Fitting a nanobody to an Asp23/Gls24 family protein

A surface that mixes oily side chains with charged ones poses a chemical problem: a binder has to shield the first kind from water without leaving the second buried and unpartnered. The site considered here, on an Asp23/Gls24 family envelope stress response protein from Erysipelotrichaceae, spreads such a mixture across helices, strands and loops.

The target sequence: MLNENNAMMVPDQYGQIVYNRSVFSAIARNVVEETEKVEVAETSKLFSSSHITRIEDGKLYISIPVRIAYNANVSDVCTGLQSRIFETISYMTDYKPEDIEIQVVGFIF

The starting nanobody: EVKLVESGGGLVQPGGSLRLSCAASGFAVSYNKMGWYRQTPGKQRDLVADITILGGTNYGDSVKGRFTISRDNTKNTVYLQMNSLKPEDTAVYYCARILFRHFRPEFYWGQGTQVTVSS

All structures and binding effects here are computed, and however believable, none has been measured. Numbering runs sequentially along each chain and follows no antibody scheme. Each variant makes one substitution in the template, meaning the best design so far, and CDR1, CDR2 and CDR3 are the nanobody's binding loops.

What does Ser30→Ile do in CDR1, where the serine only grazes the target's Tyr19?

Prediction: Computed binding goes up, and Ile30 joins the template. It packs against target Ile17 and makes a backbone hydrogen bond to target Tyr19, which also gains a hydrogen bond from the nanobody's framework Arg71. The branched hydrocarbon probably covers an oily strand surface that serine cannot.

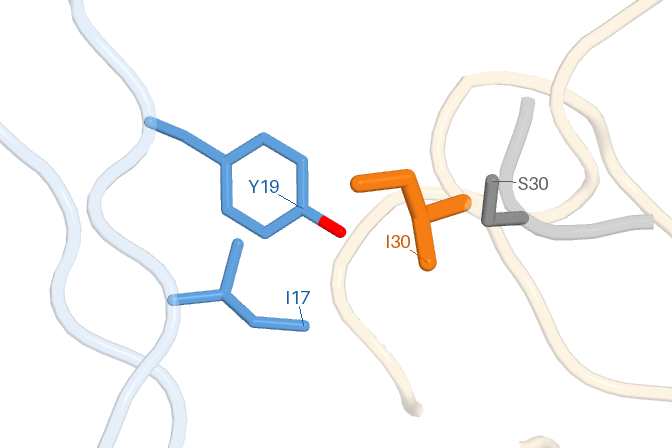
Ser30→Ile, with the old side chain in gray, the new one in orange, and target Ile17 and Tyr19 in blue. The close-ups each come from a single predicted structure, whose polar contacts are dashed; only those that persist from model to model count as bonds in the text.

Asn58 in CDR2 now just brushes the target's Asp94. How does Asn58→Lys fare beside that acid?

Prediction: Computed binding holds about level, so the template keeps asparagine. Lys58 finds no lasting partner, although binder Ile53 picks up contact with target Tyr19. A nearby opposite charge does not guarantee a salt bridge.

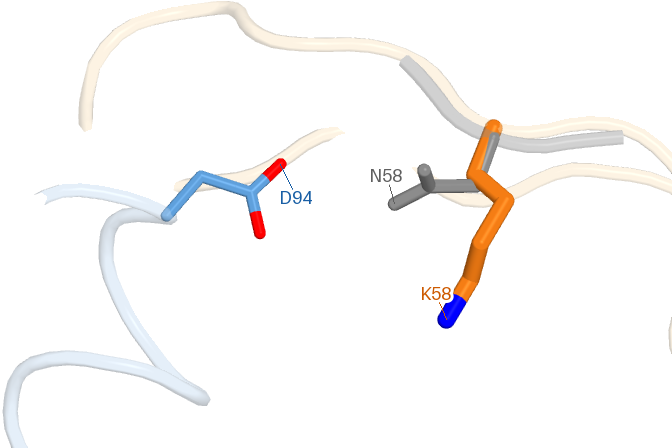
Asn58→Lys beside target Asp94.

Pro105 in CDR3 rests on Tyr91 in a target helix. What follows from Pro105→Tyr?

Prediction: Computed binding goes down sharply, and the nanobody cannot be placed with confidence. Proline's compact, rigid ring may be needed to shape the loop.

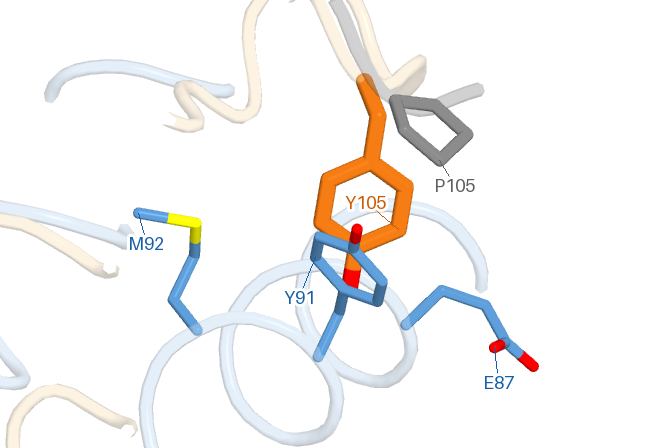
Pro105→Tyr with target Glu87, Tyr91 and Met92.

Phe100 in CDR3 lies against the target's Glu87, Thr88, Tyr91 and Met92. What happens when Phe100→Val shrinks it?

Prediction: Computed binding rises, and this variant becomes the template. Val100 keeps those contacts except Glu87. Binder His102 and Phe103 now reach target Glu34, and binder Ile53 meets target Tyr19, while binder Leu54 leaves target Met8. The smaller side chain plausibly lets CDR3 settle better against the helices.

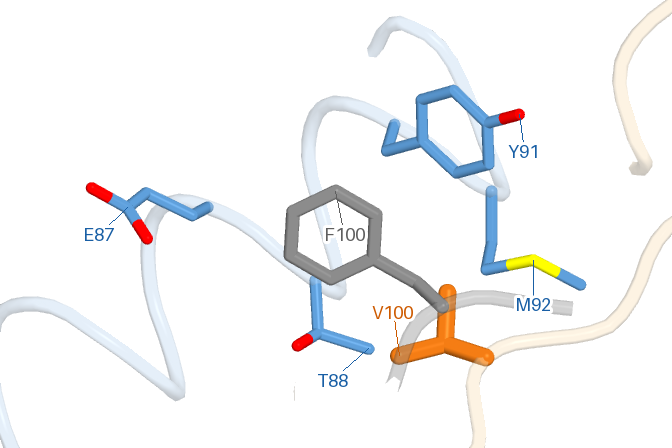
Phe100→Val with target Glu87, Thr88, Tyr91 and Met92.

With Pro105 still against the target's Tyr91, what does the flexible side chain of Pro105→Met bring?

Prediction: A large drop in computed binding, with no reliable bound arrangement. Since tyrosine and methionine both fare badly, proline's restraint on the backbone may be what matters.

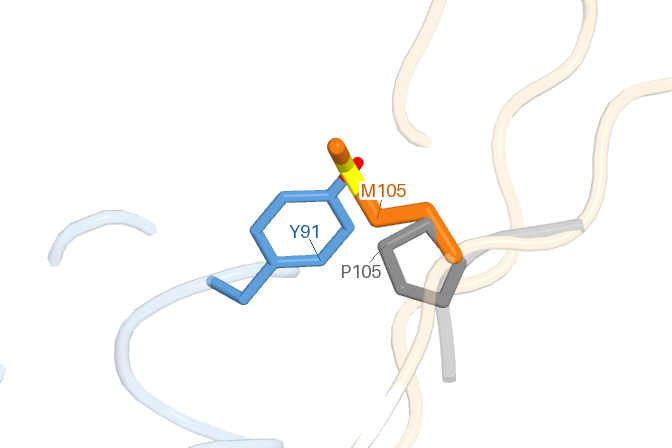
Pro105→Met beside target Tyr91.

Phe103 in CDR3 touches the target's Val31, Glu34, Thr35 and Arg84. Does the added hydroxyl of Phe103→Tyr matter?

Prediction: Computed binding is essentially unchanged, and the template stands. Tyr103 hydrogen-bonds to target Thr35 and stays on Arg84 but gives up Val31 and Glu34, the latter now packed by binder His102. Gains and losses appear to cancel.

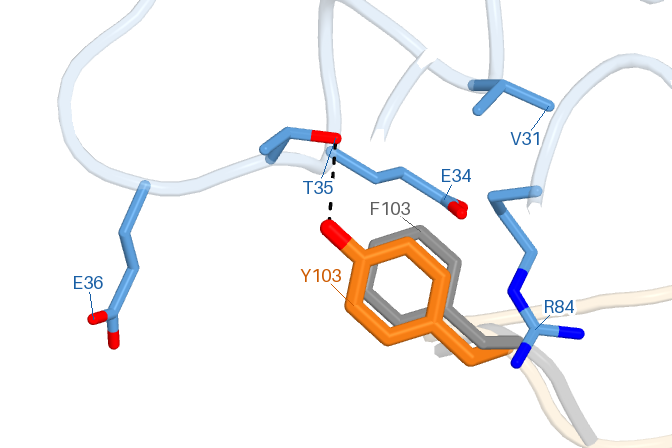
Phe103→Tyr with target Val31, Glu34, Thr35 and Arg84.

Next door, His102 makes a backbone hydrogen bond to the target's Glu34. How does the larger ring of His102→Tyr sit there?

Prediction: Computed binding falls steeply, and no dependable complex emerges. Tyrosine has the same backbone atoms, so the trouble presumably lies in the side chain's size or chemistry.

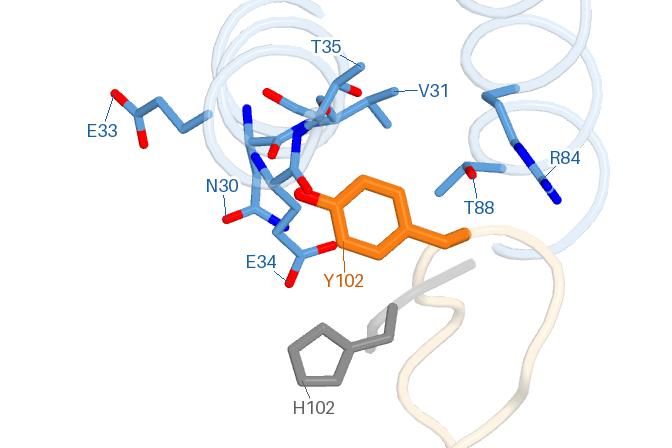
His102→Tyr among target residues including Asn30, Glu34, Arg84 and Thr88.

What if Phe103→Gly removes the side chain that lies across the target's Val31, Glu34, Thr35 and Arg84?

Prediction: Computed binding goes up, and Gly103 is carried forward. It only skims target Glu34 and Arg84, but binder His102 now packs against Glu34 and binder Tyr31 against target Val23. An aromatic ring seems unnecessary here, and glycine may give the loop freedom to seat its neighbours.

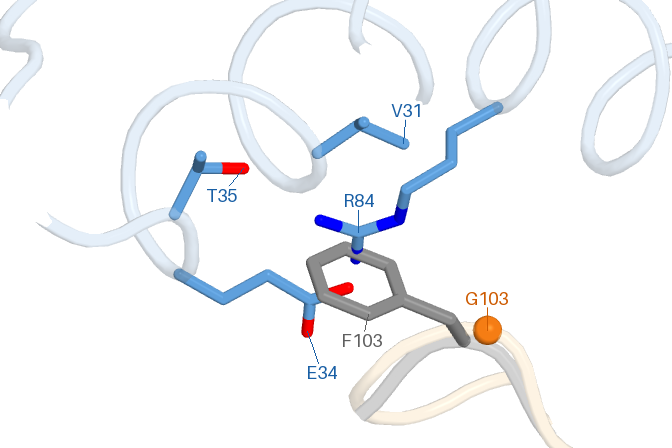
Phe103→Gly with target Val31, Glu34, Thr35 and Arg84.

His102 now leans on the target's Glu34 as well as bonding to it through the backbone. What comes of His102→Phe?

Prediction: Computed binding goes far down, leaving the binding mode uncertain. A nonpolar ring may be a poorer neighbour for glutamate than histidine is.

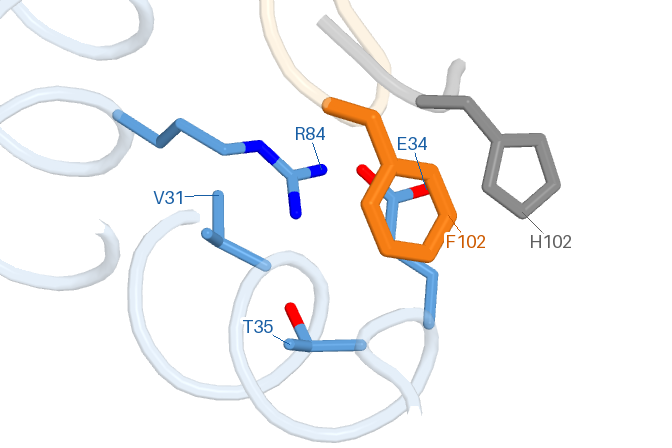
His102→Phe with target Val31, Glu34, Thr35 and Arg84.

And His102→Leu, which puts an aliphatic side chain at that same contact with target Glu34?

Prediction: The loss in computed binding is again large, with no trustworthy placement. As tyrosine, phenylalanine and leucine all fall short, the position probably suits histidine's small, polar ring.

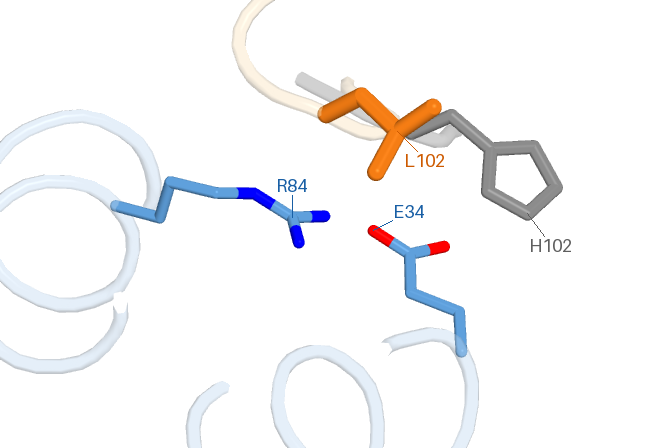
His102→Leu with target Glu34 and Arg84.

Leu54 in CDR2 nestles among the target's Val10, Tyr19, Phe24, Thr93 and Tyr95. How does its isomer do, in Leu54→Ile?

Prediction: Computed binding drops a long way, and there is no convincing structure to inspect. Moving the branch nearer the backbone may spoil the fit in this largely hydrophobic pocket.

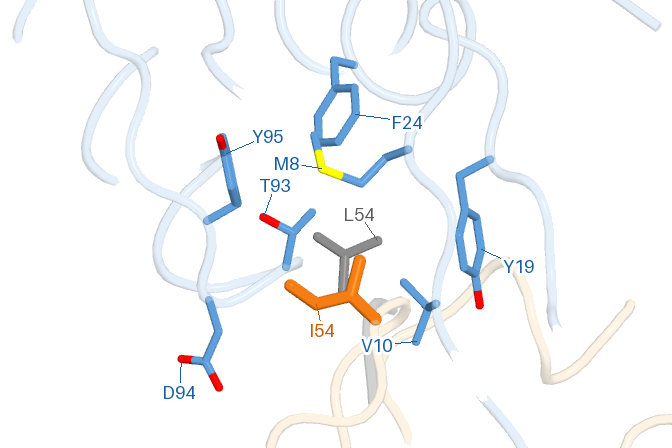
Leu54→Ile among target residues including Val10, Tyr19, Phe24, Thr93 and Tyr95.

Thr52 in CDR2 contacts the target's Met92, Thr93 and Asp94 and hydrogen-bonds to the Thr93 backbone. What does Thr52→Asn change?

Prediction: Computed binding goes down heavily. Asn52 keeps the Thr93 interactions and adds a hydrogen bond to Asp94, but no longer packs against Met92 or Asp94. Binder Ile30, Tyr31 and Ile53 also lose packing, suggesting that threonine's shape helps align both loops.

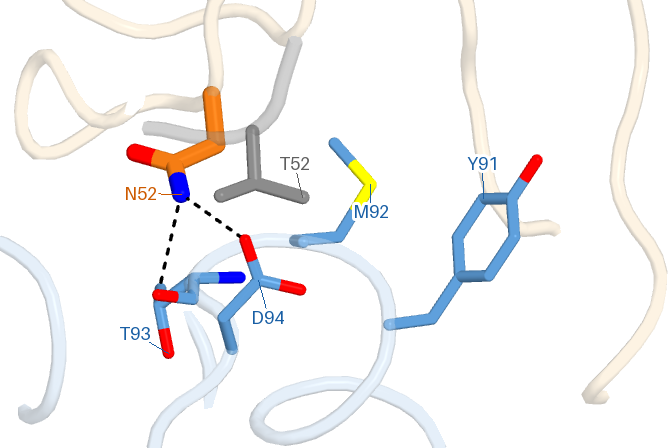
Thr52→Asn with target Tyr91, Met92, Thr93 and Asp94.

Tyr31 in CDR1 spans the target's Tyr19 and Val23. What is the effect of Tyr31→Ile?

Prediction: Computed binding is much lower. Ile31 retains Tyr19 but misses Val23, while binder Ile30 loses target Ile17, and binder Thr52 and Ile53 lose hydrogen bonds. The long ring likely braces this side of the interface.

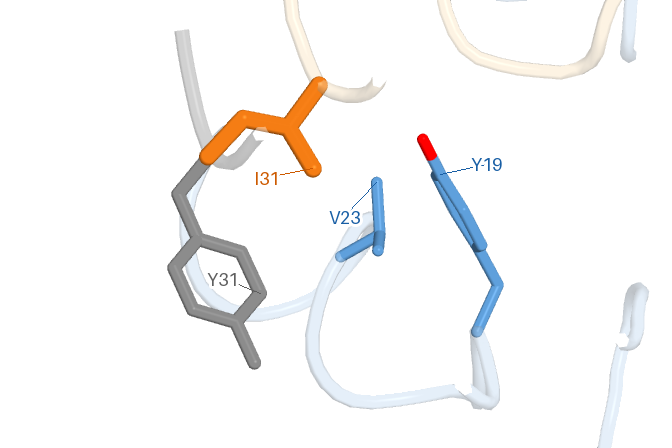
Tyr31→Ile with target Tyr19 and Val23.

Lys33 in CDR1 lies along the target's Tyr91 and Met92, hydrogen-bonding to the Tyr91 backbone. Where does Lys33→Trp lead?

Prediction: To a steep fall in computed binding, without a well-defined complex. A bulky indole probably cannot copy lysine's slender reach to the backbone.

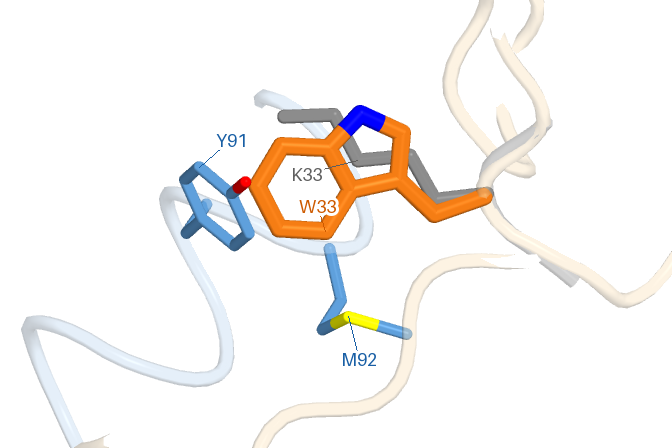
Lys33→Trp with target Tyr91 and Met92.

Ile30 covers the target's Ile17 and bonds through its backbone to target Tyr19. How does Ile30→Phe compare?

Prediction: Computed binding goes down by a wide margin. Phe30 makes no persistent contact, and binder Ile53 and Leu54 lose some packing. With isoleucine ahead of both serine and phenylalanine, the position seems to favor a hydrophobic group of moderate size.

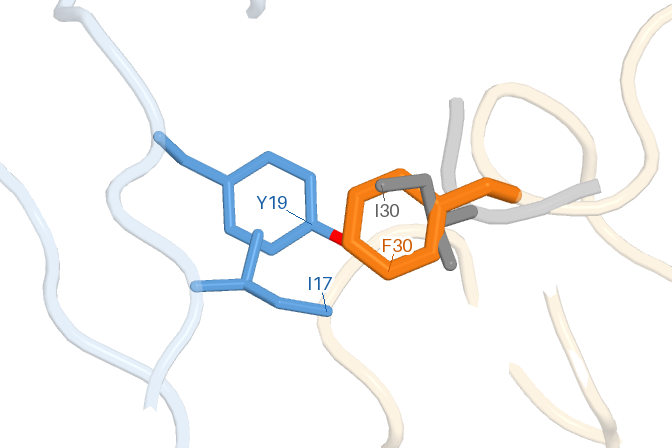
Ile30→Phe with target Ile17 and Tyr19.

What about Tyr31→Val, which puts a short branch in place of the ring touching target Tyr19 and Val23?

Prediction: Computed binding falls sharply. Val31 has no stable hold on the target, and binder Leu54 slips off target Val10. Like isoleucine, valine appears to lack the reach.

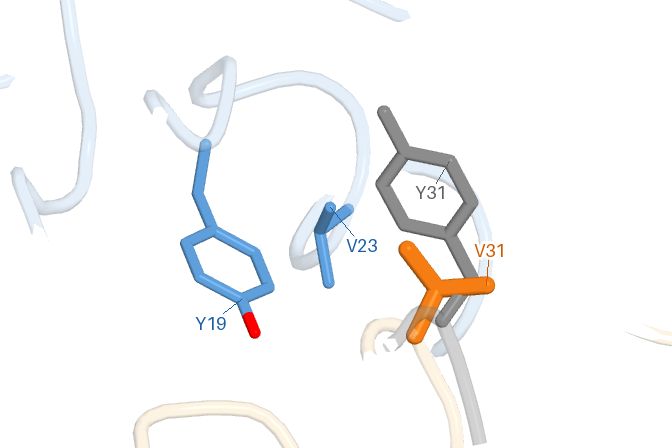
Tyr31→Val with target Tyr19 and Val23.

Arg101 in CDR3 makes only glancing contact with the target's Glu34. What does Arg101→Leu do?

Prediction: It sends computed binding far down, and the nanobody's position becomes uncertain. So faint a contact does not explain a loss this large.

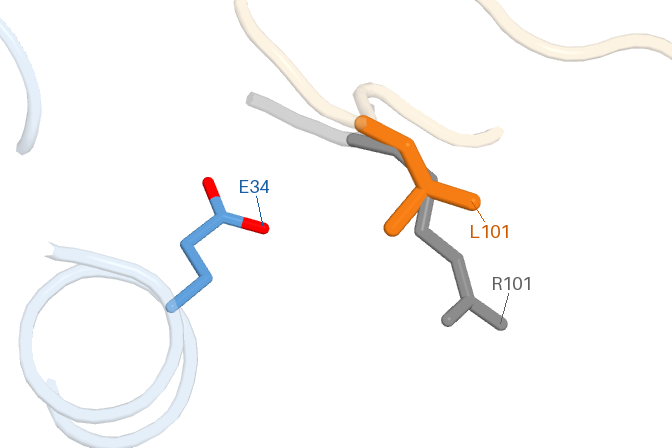
Arg101→Leu beside target Glu34.

How does Lys33→Phe fare, replacing the lysine that touches target Tyr91 and Met92 and bonds to the Tyr91 backbone?

Prediction: Computed binding declines severely, with no settled bound structure. Phenylalanine's side chain cannot donate that hydrogen bond and, like tryptophan's, may be too broad.

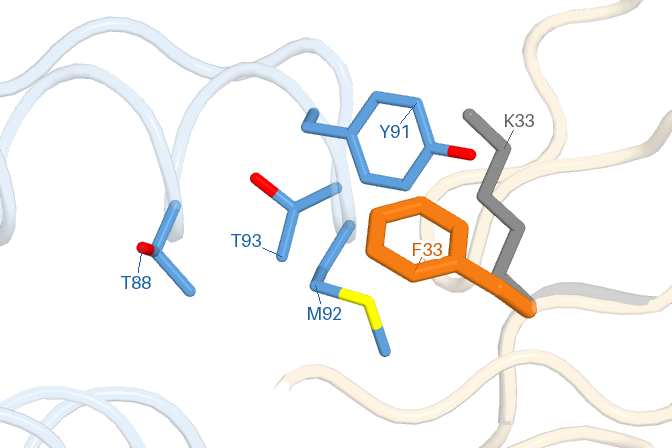
Lys33→Phe with target Thr88, Tyr91, Met92 and Thr93.

The best design overall combines Ser30→Ile, Phe100→Val and Phe103→Gly. Its computed binding is far above that of the start, and its interface is predicted with moderate confidence.

The final sequence: EVKLVESGGGLVQPGGSLRLSCAASGFAVIYNKMGWYRQTPGKQRDLVADITILGGTNYGDSVKGRFTISRDNTKNTVYLQMNSLKPEDTAVYYCARILVRHGRPEFYWGQGTQVTVSS

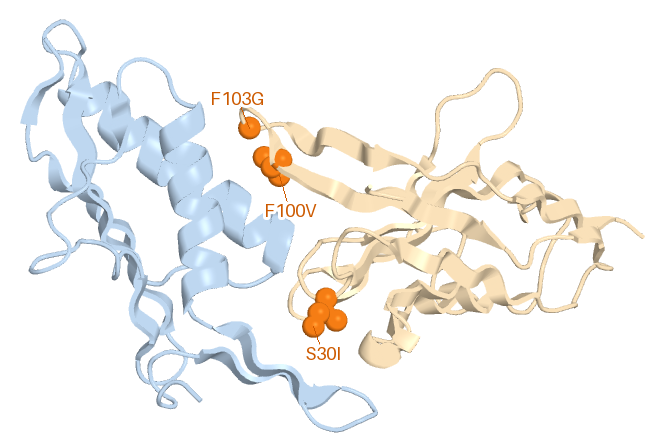
The whole final complex, with the target in pale blue, the nanobody in pale orange, and side chains that differ from the start as orange spheres.

The predictions favor closely fitted hydrophobic side chains around the target's Tyr19. On the nanobody, that means a medium, branched Ile30 against target Ile17, an aromatic Tyr31 reaching target Val23, and Leu54 in the pocket by target Phe24. Binder Thr52 and Ile53 hydrogen-bond to the target backbone at Thr93 and Met92, while framework Arg71 and Asp72 bond to target Tyr19 and Tyr14.

Around the target's Tyr91, they favor a binder with a slim hydrogen-bond donor at Lys33 and compact nonpolar side chains at Val100 and Pro105, alongside the untested Ile98. Near target Glu34, they prefer CDR3 with Arg101 and His102 retained and glycine at 103. The choices they disfavor in the nanobody are aromatic rings at 30 and 33, shorter aliphatic groups at 31, leucine at 101, larger or oilier replacements for His102, and long side chains at 105. At Thr52 and Leu54, even a chemically similar substitution carries a large predicted cost.